# Minibinder substitutions against small ribosomal subunit protein uS17

Target, small ribosomal subunit protein uS17: MSELNSTNPVATSPTPTAAAAGPAPVRRGQRKERIGVVVSNKMHKTIVVRVERRFPHPRYGKIITAYKKFYAHDETNQAQVGDRVRIMECRPLSKTKRWRLVEILERAAATPAASA

Starting binder: LMELIRLEDRMYDEIERFRYRAYRLRDGRRIDRAFDVIIRAYRLQKRLNDAVISIMNRGPDSEEARREIRRTYREVSREYRRLRRRMRAILQ

In silico complex, binder last:
């Protein structure tokens, strides 16, 4: 009957980072950080990171989930699809890239595709 | 393509700021209106984000891609302007 609003959200929900309403809006001039899952690394030195935002409706209590994909620079092409990563706002590296990979927080589980 | 990505960034920041302020509202009607706007804004943001990803994957230089970029920019900008006006009205 009901649609699954999020695919496999449980794997991302237990993370203690900014899982609540998130931090207050960042003042101008401060570097912003995002945490998400790599969904593509097909481009040279560029990854696509999907960031999830979850927040409750204050009257109904229902969790509203929103996603946005960010383009981040990965100088050494080290991130793989499925990795949970931290990206940080940086000086524009190009007209389209304002984010860079800072840290791989969790590797995807041993990839069955590589084993298969 | 740059104009879509810049619009996307502005929308992200503005929606986040509005959501933060909306949690501080105390009037039930204003809260309901605020979160209706937030949901609509996130839906619009997703449409823009999906379009940007699609265009990047297919190549942004074709004539078809350039027409899609201009159309998407006009449509999203128009819809977002309406949402932004509602945001301002709610916060007054």

All structures and effects of substitutions described here were inferred from computational predictions, and none was measured.

## E8->R and F35->L

With E8->R and F35->L, the design was a much poorer predicted binder and could not be placed reliably on the target. In the parent, binder F35 on helix 2 had rested against target F55, H57, P58 and I64, while E8 on helix 1 grazed target K68 and K69. Leucine may have underfilled the first site, and arginine may have been repelled by the lysines.

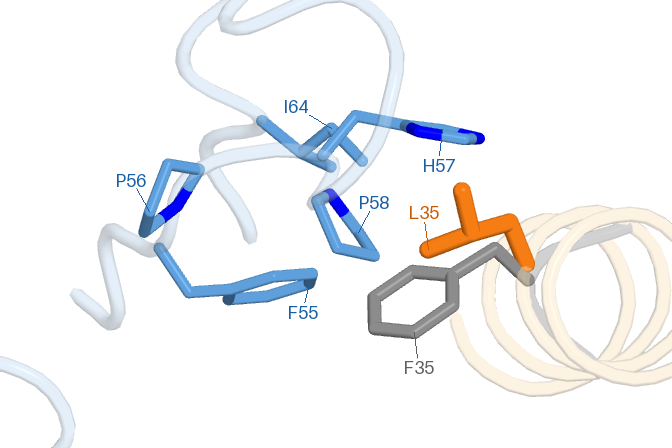
F35->L overlaid on the parent's pose near target F55, H57, P58 and I64, with the old side chain gray, the new one orange and target residues blue. Only one of the repeated predictions is pictured each time, with dashes for its possible hydrogen bonds; a bond that most other predictions lack is treated as absent in the text.

## Y20->R and Y42->F

The predicted effect of Y20->R with Y42->F was positive, and this variant became the parent. Binder position 20, on helix 1, had no consistent target contact before or after. On helix 2, F42 kept the tyrosine's packing against target F55 and A66 but no longer reached target R53. These contacts did not explain the gain.

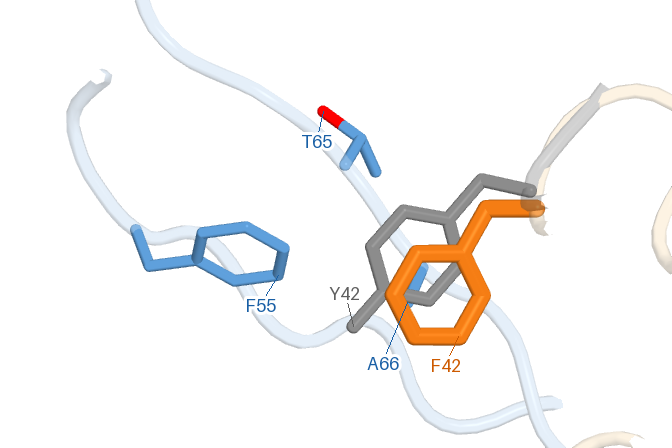
Y42->F beside target F55, T65 and A66, with the old binder overlaid on the new pose.

## E8->M and I39->M

A variant carrying E8->M and I39->M was expected to be a far weaker binder. Binder E8 had formed a salt bridge with target K69, whereas the uncharged methionine lay against target K68. On helix 2, I39 had packed against target I64, which M39 only brushed. The binder also shifted, so lost charge pairing and looser packing could both have contributed.

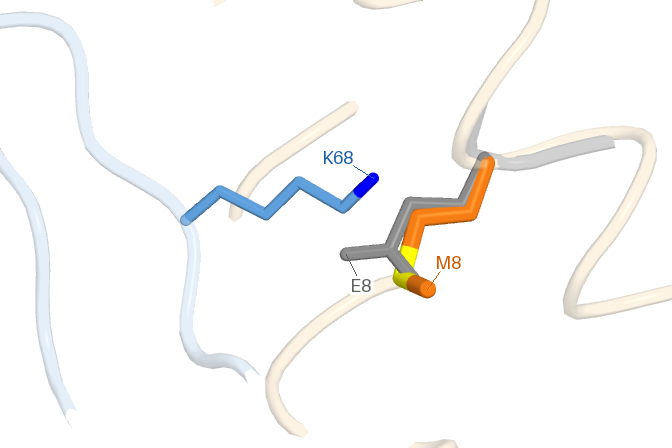
E8->M beside target K68, with the old binder overlaid on the new pose.

## K46->R and D50->S

Together, K46->R and D50->S on helix 2 made a poorer predicted binder. Binder K46 had lain along target Y67, despite the nearby positive charge of target R50, and arginine hardly reached that ring. Serine gave up the salt bridge from binder D50 to target R50, possibly leaving the neighboring positive charges less well balanced. The binder moved, and its E8 separated from target K69.

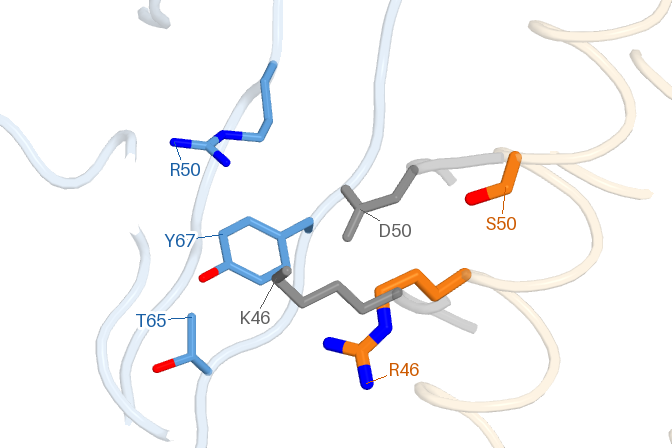
K46->R and D50->S with target R50, T65 and Y67.

## I5->L and E8->F

The helix 1 substitutions I5->L and E8->F had a strongly negative predicted effect. No dependable binding arrangement emerged, so the new contacts were unknown. In the parent, binder I5 had packed against target Y71 and E8 had paired with target K69. Phenylalanine could not supply that negative charge, a plausible cause, although the leucine may also have mattered.

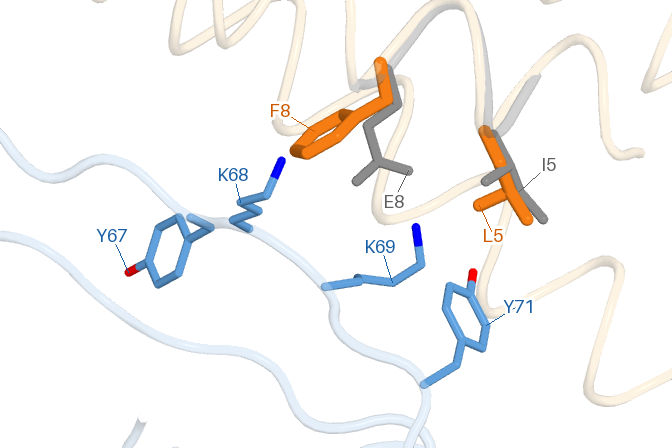
I5->L and E8->F overlaid on the parent's pose near target Y67, K68, K69 and Y71.

## R19->Q and I53->M

The design with R19->Q and I53->M was expected to bind more weakly than the parent. On helix 1, glutamine kept the packing against target F55 and removed a positive charge near target R53. On helix 2, methionine stayed against target K69 but traded target V39 for V48 and Y71. The binder shifted and lost the salt bridges from its E8, E16 and D32, which may have outweighed any relief of repulsion.

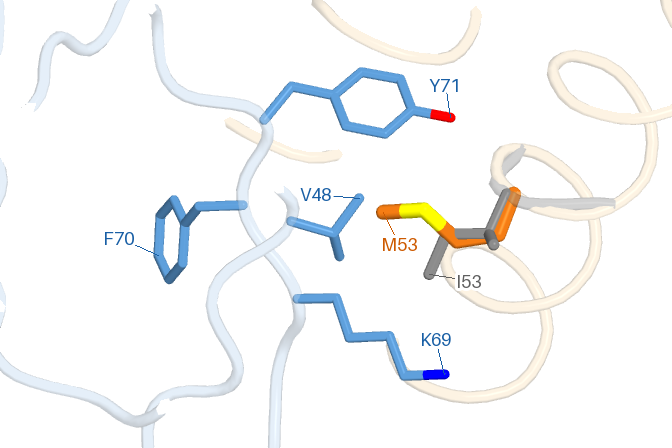
I53->M among target V48, K69, F70 and Y71, with the old binder overlaid on the new pose.

## Q45->H

On its own, Q45->H on helix 2 gave a better predicted binder and was carried forward. Histidine made the same hydrogen bond to the backbone of target Y67 as glutamine had. Nearby, binder E8 gained packing against target K69, while binder N49 and I53 lost theirs. The more rigid histidine may have suited the backbone bond, but the contacts offered no clear explanation.

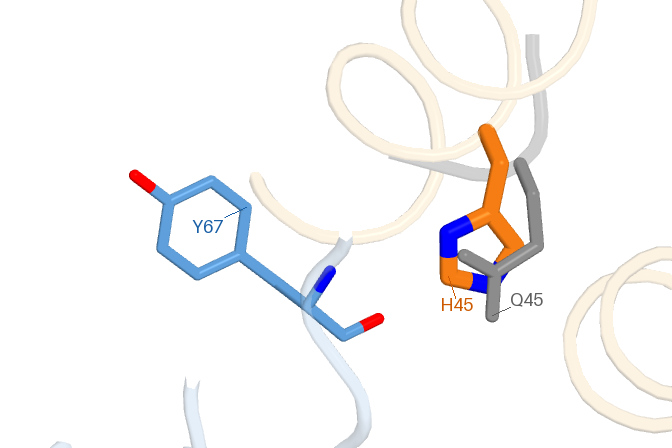
Q45->H next to target Y67.

## Y23->V

Predicted binding was essentially unchanged by Y23->V, and the parent was kept. Binder Y23, on helix 1, had hydrogen-bonded to the backbone of target P56 and rested on target P58. The shorter valine held neither contact, and binder I38 also left target F55. These interactions apparently contributed little.

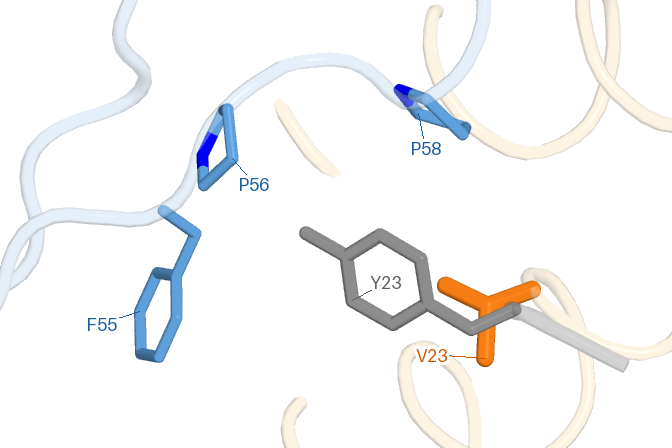
Y23->V near target F55, P56 and P58.

## Y12->F and F35->D

Combining Y12->F with F35->D produced a much poorer predicted binder. On helix 1, F12 packed against target R53 and K68 but lacked the hydroxyl with which tyrosine had hydrogen-bonded to R53. Binder D35 gained a hydrogen bond to target H57 while giving up the phenylalanine's packing on target P58 and I64. Binder D32 also lost its salt bridge to target R59. A charged side chain was probably ill suited to the largely nonpolar site around position 35.

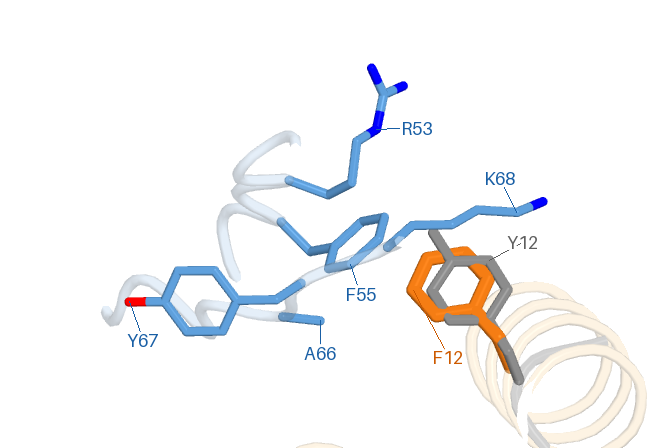
Y12->F with target R53, F55, A66, Y67 and K68.

## E8->S and Y23->K

The predicted effect was negative for E8->S with Y23->K. Binder S8 hydrogen-bonded to target K69, replacing the glutamate's salt bridge and packing. Binder K23 kept neither of the tyrosine's contacts with target P56 and P58. Because valine had shed those same contacts harmlessly, serine was the likelier cause, though adding a lysine near a basic target could also have hurt.

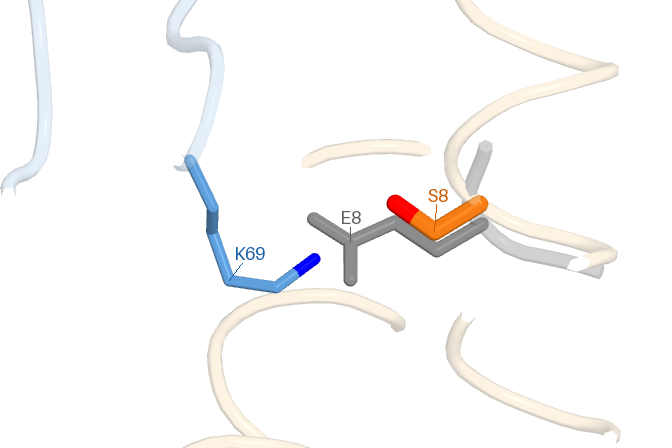
E8->S beside target K69.

## Y12->T

The single substitution Y12->T was expected to weaken binding. Binder Y12 had hydrogen-bonded to target R53 and packed against target K68, and threonine made no lasting contact with the target. Binder E8 also lost its packing on target K69. Threonine has a hydroxyl too, but it probably sat too close to the helix to do the tyrosine's job.

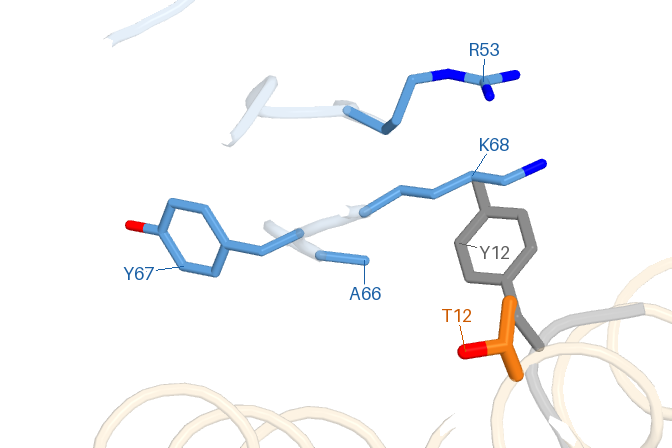
Y12->T near target R53, A66, Y67 and K68.

## D13->L and M56->V

A poorer predicted binder resulted from D13->L and M56->V. On helix 1, D13 had been just within reach of target K68, and leucine made no consistent contact. On helix 2, M56 had packed against target Y71, whereas valine only skimmed target S40, K42 and M43. The loss of methionine's reach, or of an acid near a lysine, could have been responsible.

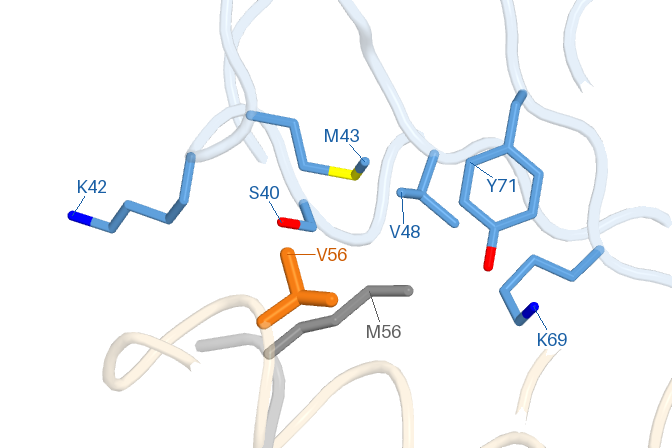
M56->V with target S40, K42, M43, V48, K69 and Y71.

## F42->Y and N49->F

With F42->Y and N49->F, the design was expected to be a stronger binder, and it became the parent. The restored binder Y42 added target I64 to its contacts with F55 and A66. Further along helix 2, F49 exchanged the asparagine's hydrogen bond to target R50 for packing against target R50, K68 and K69. An aromatic ring can lie against the long nonpolar stems of arginine and lysine, which may have helped, though neither substitution was tried alone. The gain came even as binder H45 lost its bond to the target Y67 backbone.

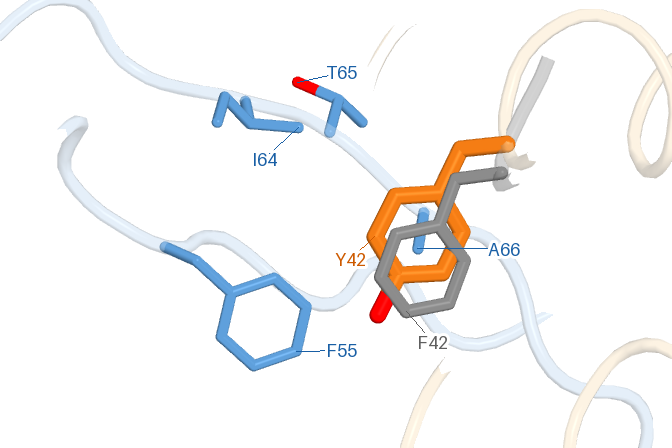
F42->Y against target F55, I64, T65 and A66.

## E8->S and Y12->L

Pairing E8->S with Y12->L had a large negative effect on predicted binding. Binder S8 again offered target K69 a hydrogen bond in place of a salt bridge. Binder L12 still touched target K68 but lost the tyrosine's hydrogen bond to target R53 and its packing on target Y67. Binder F49 also came away from K68. Weakening neighboring anchors on helix 1 may have compounded the damage.

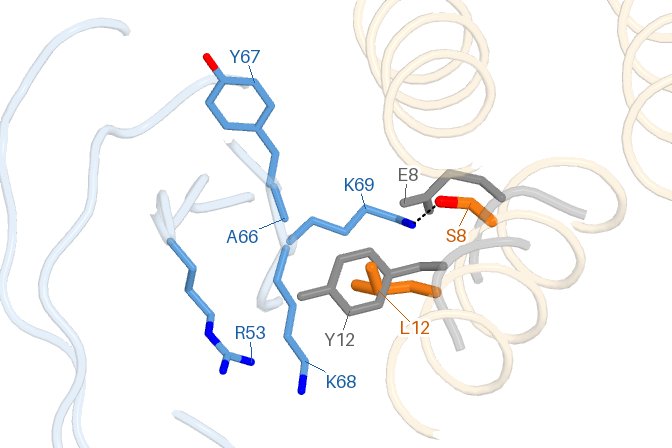
Y12->L and E8->S with target R53, A66, Y67, K68 and K69.

## F49->H and I53->L

The variant with F49->H and I53->L was a far poorer predicted binder. Binder H49 packed on target K69 and made a backbone hydrogen bond with it, but lost the phenylalanine's contacts with target R50 and K68. Binder L53 stayed on target V39 and added K69, while binder N57 lost its hydrogen bond to the V39 backbone. The smaller, more polar ring at position 49 may have covered the basic side chains less well, although the leucine could have shared the blame.

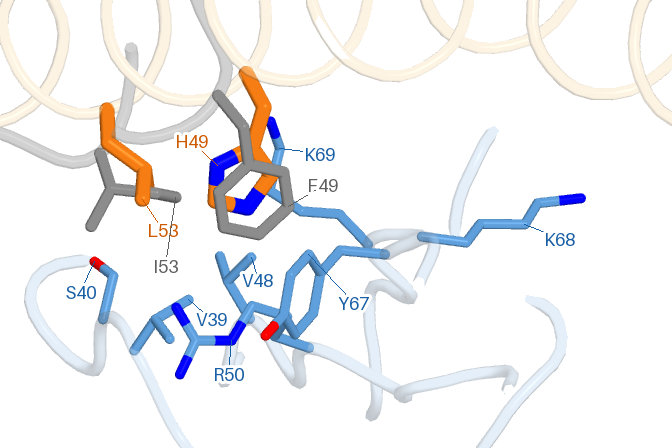
F49->H and I53->L with target V39, S40, V48, R50, Y67, K68 and K69.

## Y12->F and I53->F

Much weaker binding was expected for Y12->F with I53->F. Binder F12 kept target K68 but lost the hydrogen bond to target R53 and the packing on target Y67. The bulkier binder F53 spread from target V39 onto S40 and V48, and binder N57 lost its hold on S40. The ring may have crowded out that polar contact, adding to the likely cost of the missing hydroxyl at position 12.

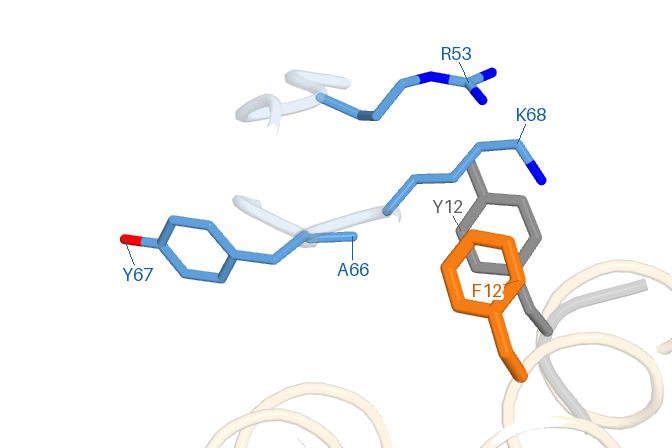
Y12->F near target R53, A66, Y67 and K68.

## I5->D and Y42->F

I5->D with Y42->F made no appreciable difference to predicted binding, so the parent stayed. Binder I5 had only grazed target K69 and Y71, whereas aspartate formed a salt bridge with K69 and both hydrogen-bonded to and packed against Y71. Binder F42 kept target F55 and A66 but lost I64. The changes may have offset each other, or both may have mattered little.

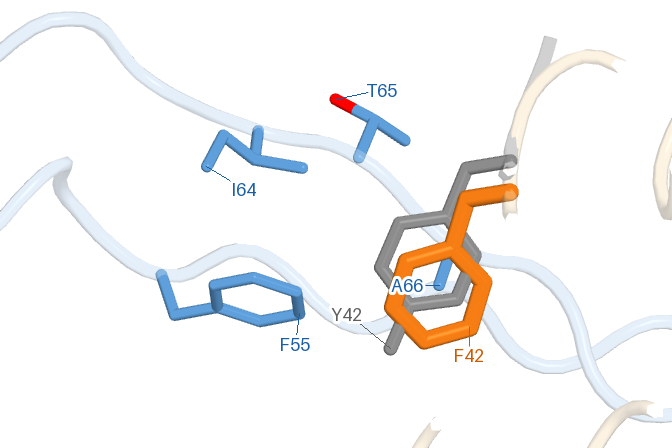
Y42->F beside target F55, I64, T65 and A66.

## The final design and what the target favors

The best design was the variant made by F42->Y and N49->F. It differed from the start by Y20->R, Q45->H and N49->F, and was a far better predicted binder with a confidently modelled interface.

Final binder: LMELIRLEDRMYDEIERFRRRAYRLRDGRRIDRAFDVIIRAYRLHKRLFDAVISIMNRGPDSEEARREIRRTYREVSREYRRLRRRMRAILQ

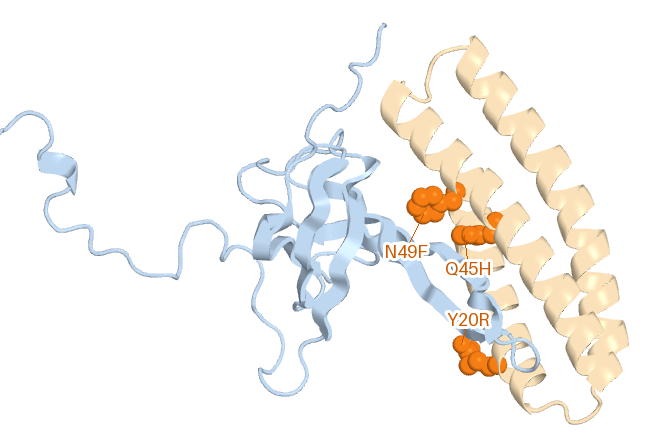
The final complex, with the target pale blue, the binder pale orange and side chains that differ from the start shown as orange spheres.

The predictions favored acidic and aromatic side chains against this basic surface. On binder helix 1, they favored glutamate at position 8, paired with target K69, and tyrosine at 12, reaching target R53, Y67 and K68. Every variant that replaced either was a poorer predicted binder, though only Y12->T was tested alone. Binder D9, E16 and D32 supplied further salt bridges to target K69, R53 and R59, respectively.

On helix 2, the predictions favored nonpolar packing: F35 against target H57, P58 and I64, I39 against I64, either tyrosine or phenylalanine at 42 against target F55 and A66, and F49 against target R50, K68 and K69. Histidine was preferred to glutamine at binder position 45. Isoleucine at 53 suited target V39, with binder N57 hydrogen-bonding to target V39 and S40. Binder position 23 tolerated valine.

The changes to avoid, on these predictions, were removing the charge at binder position 8, losing the tyrosine's reach or hydroxyl at 12, putting smaller or more polar residues at 35 or 49, and replacing I53 with methionine, leucine or phenylalanine. Most of this evidence came from paired substitutions, so the individual preferences remained inferences.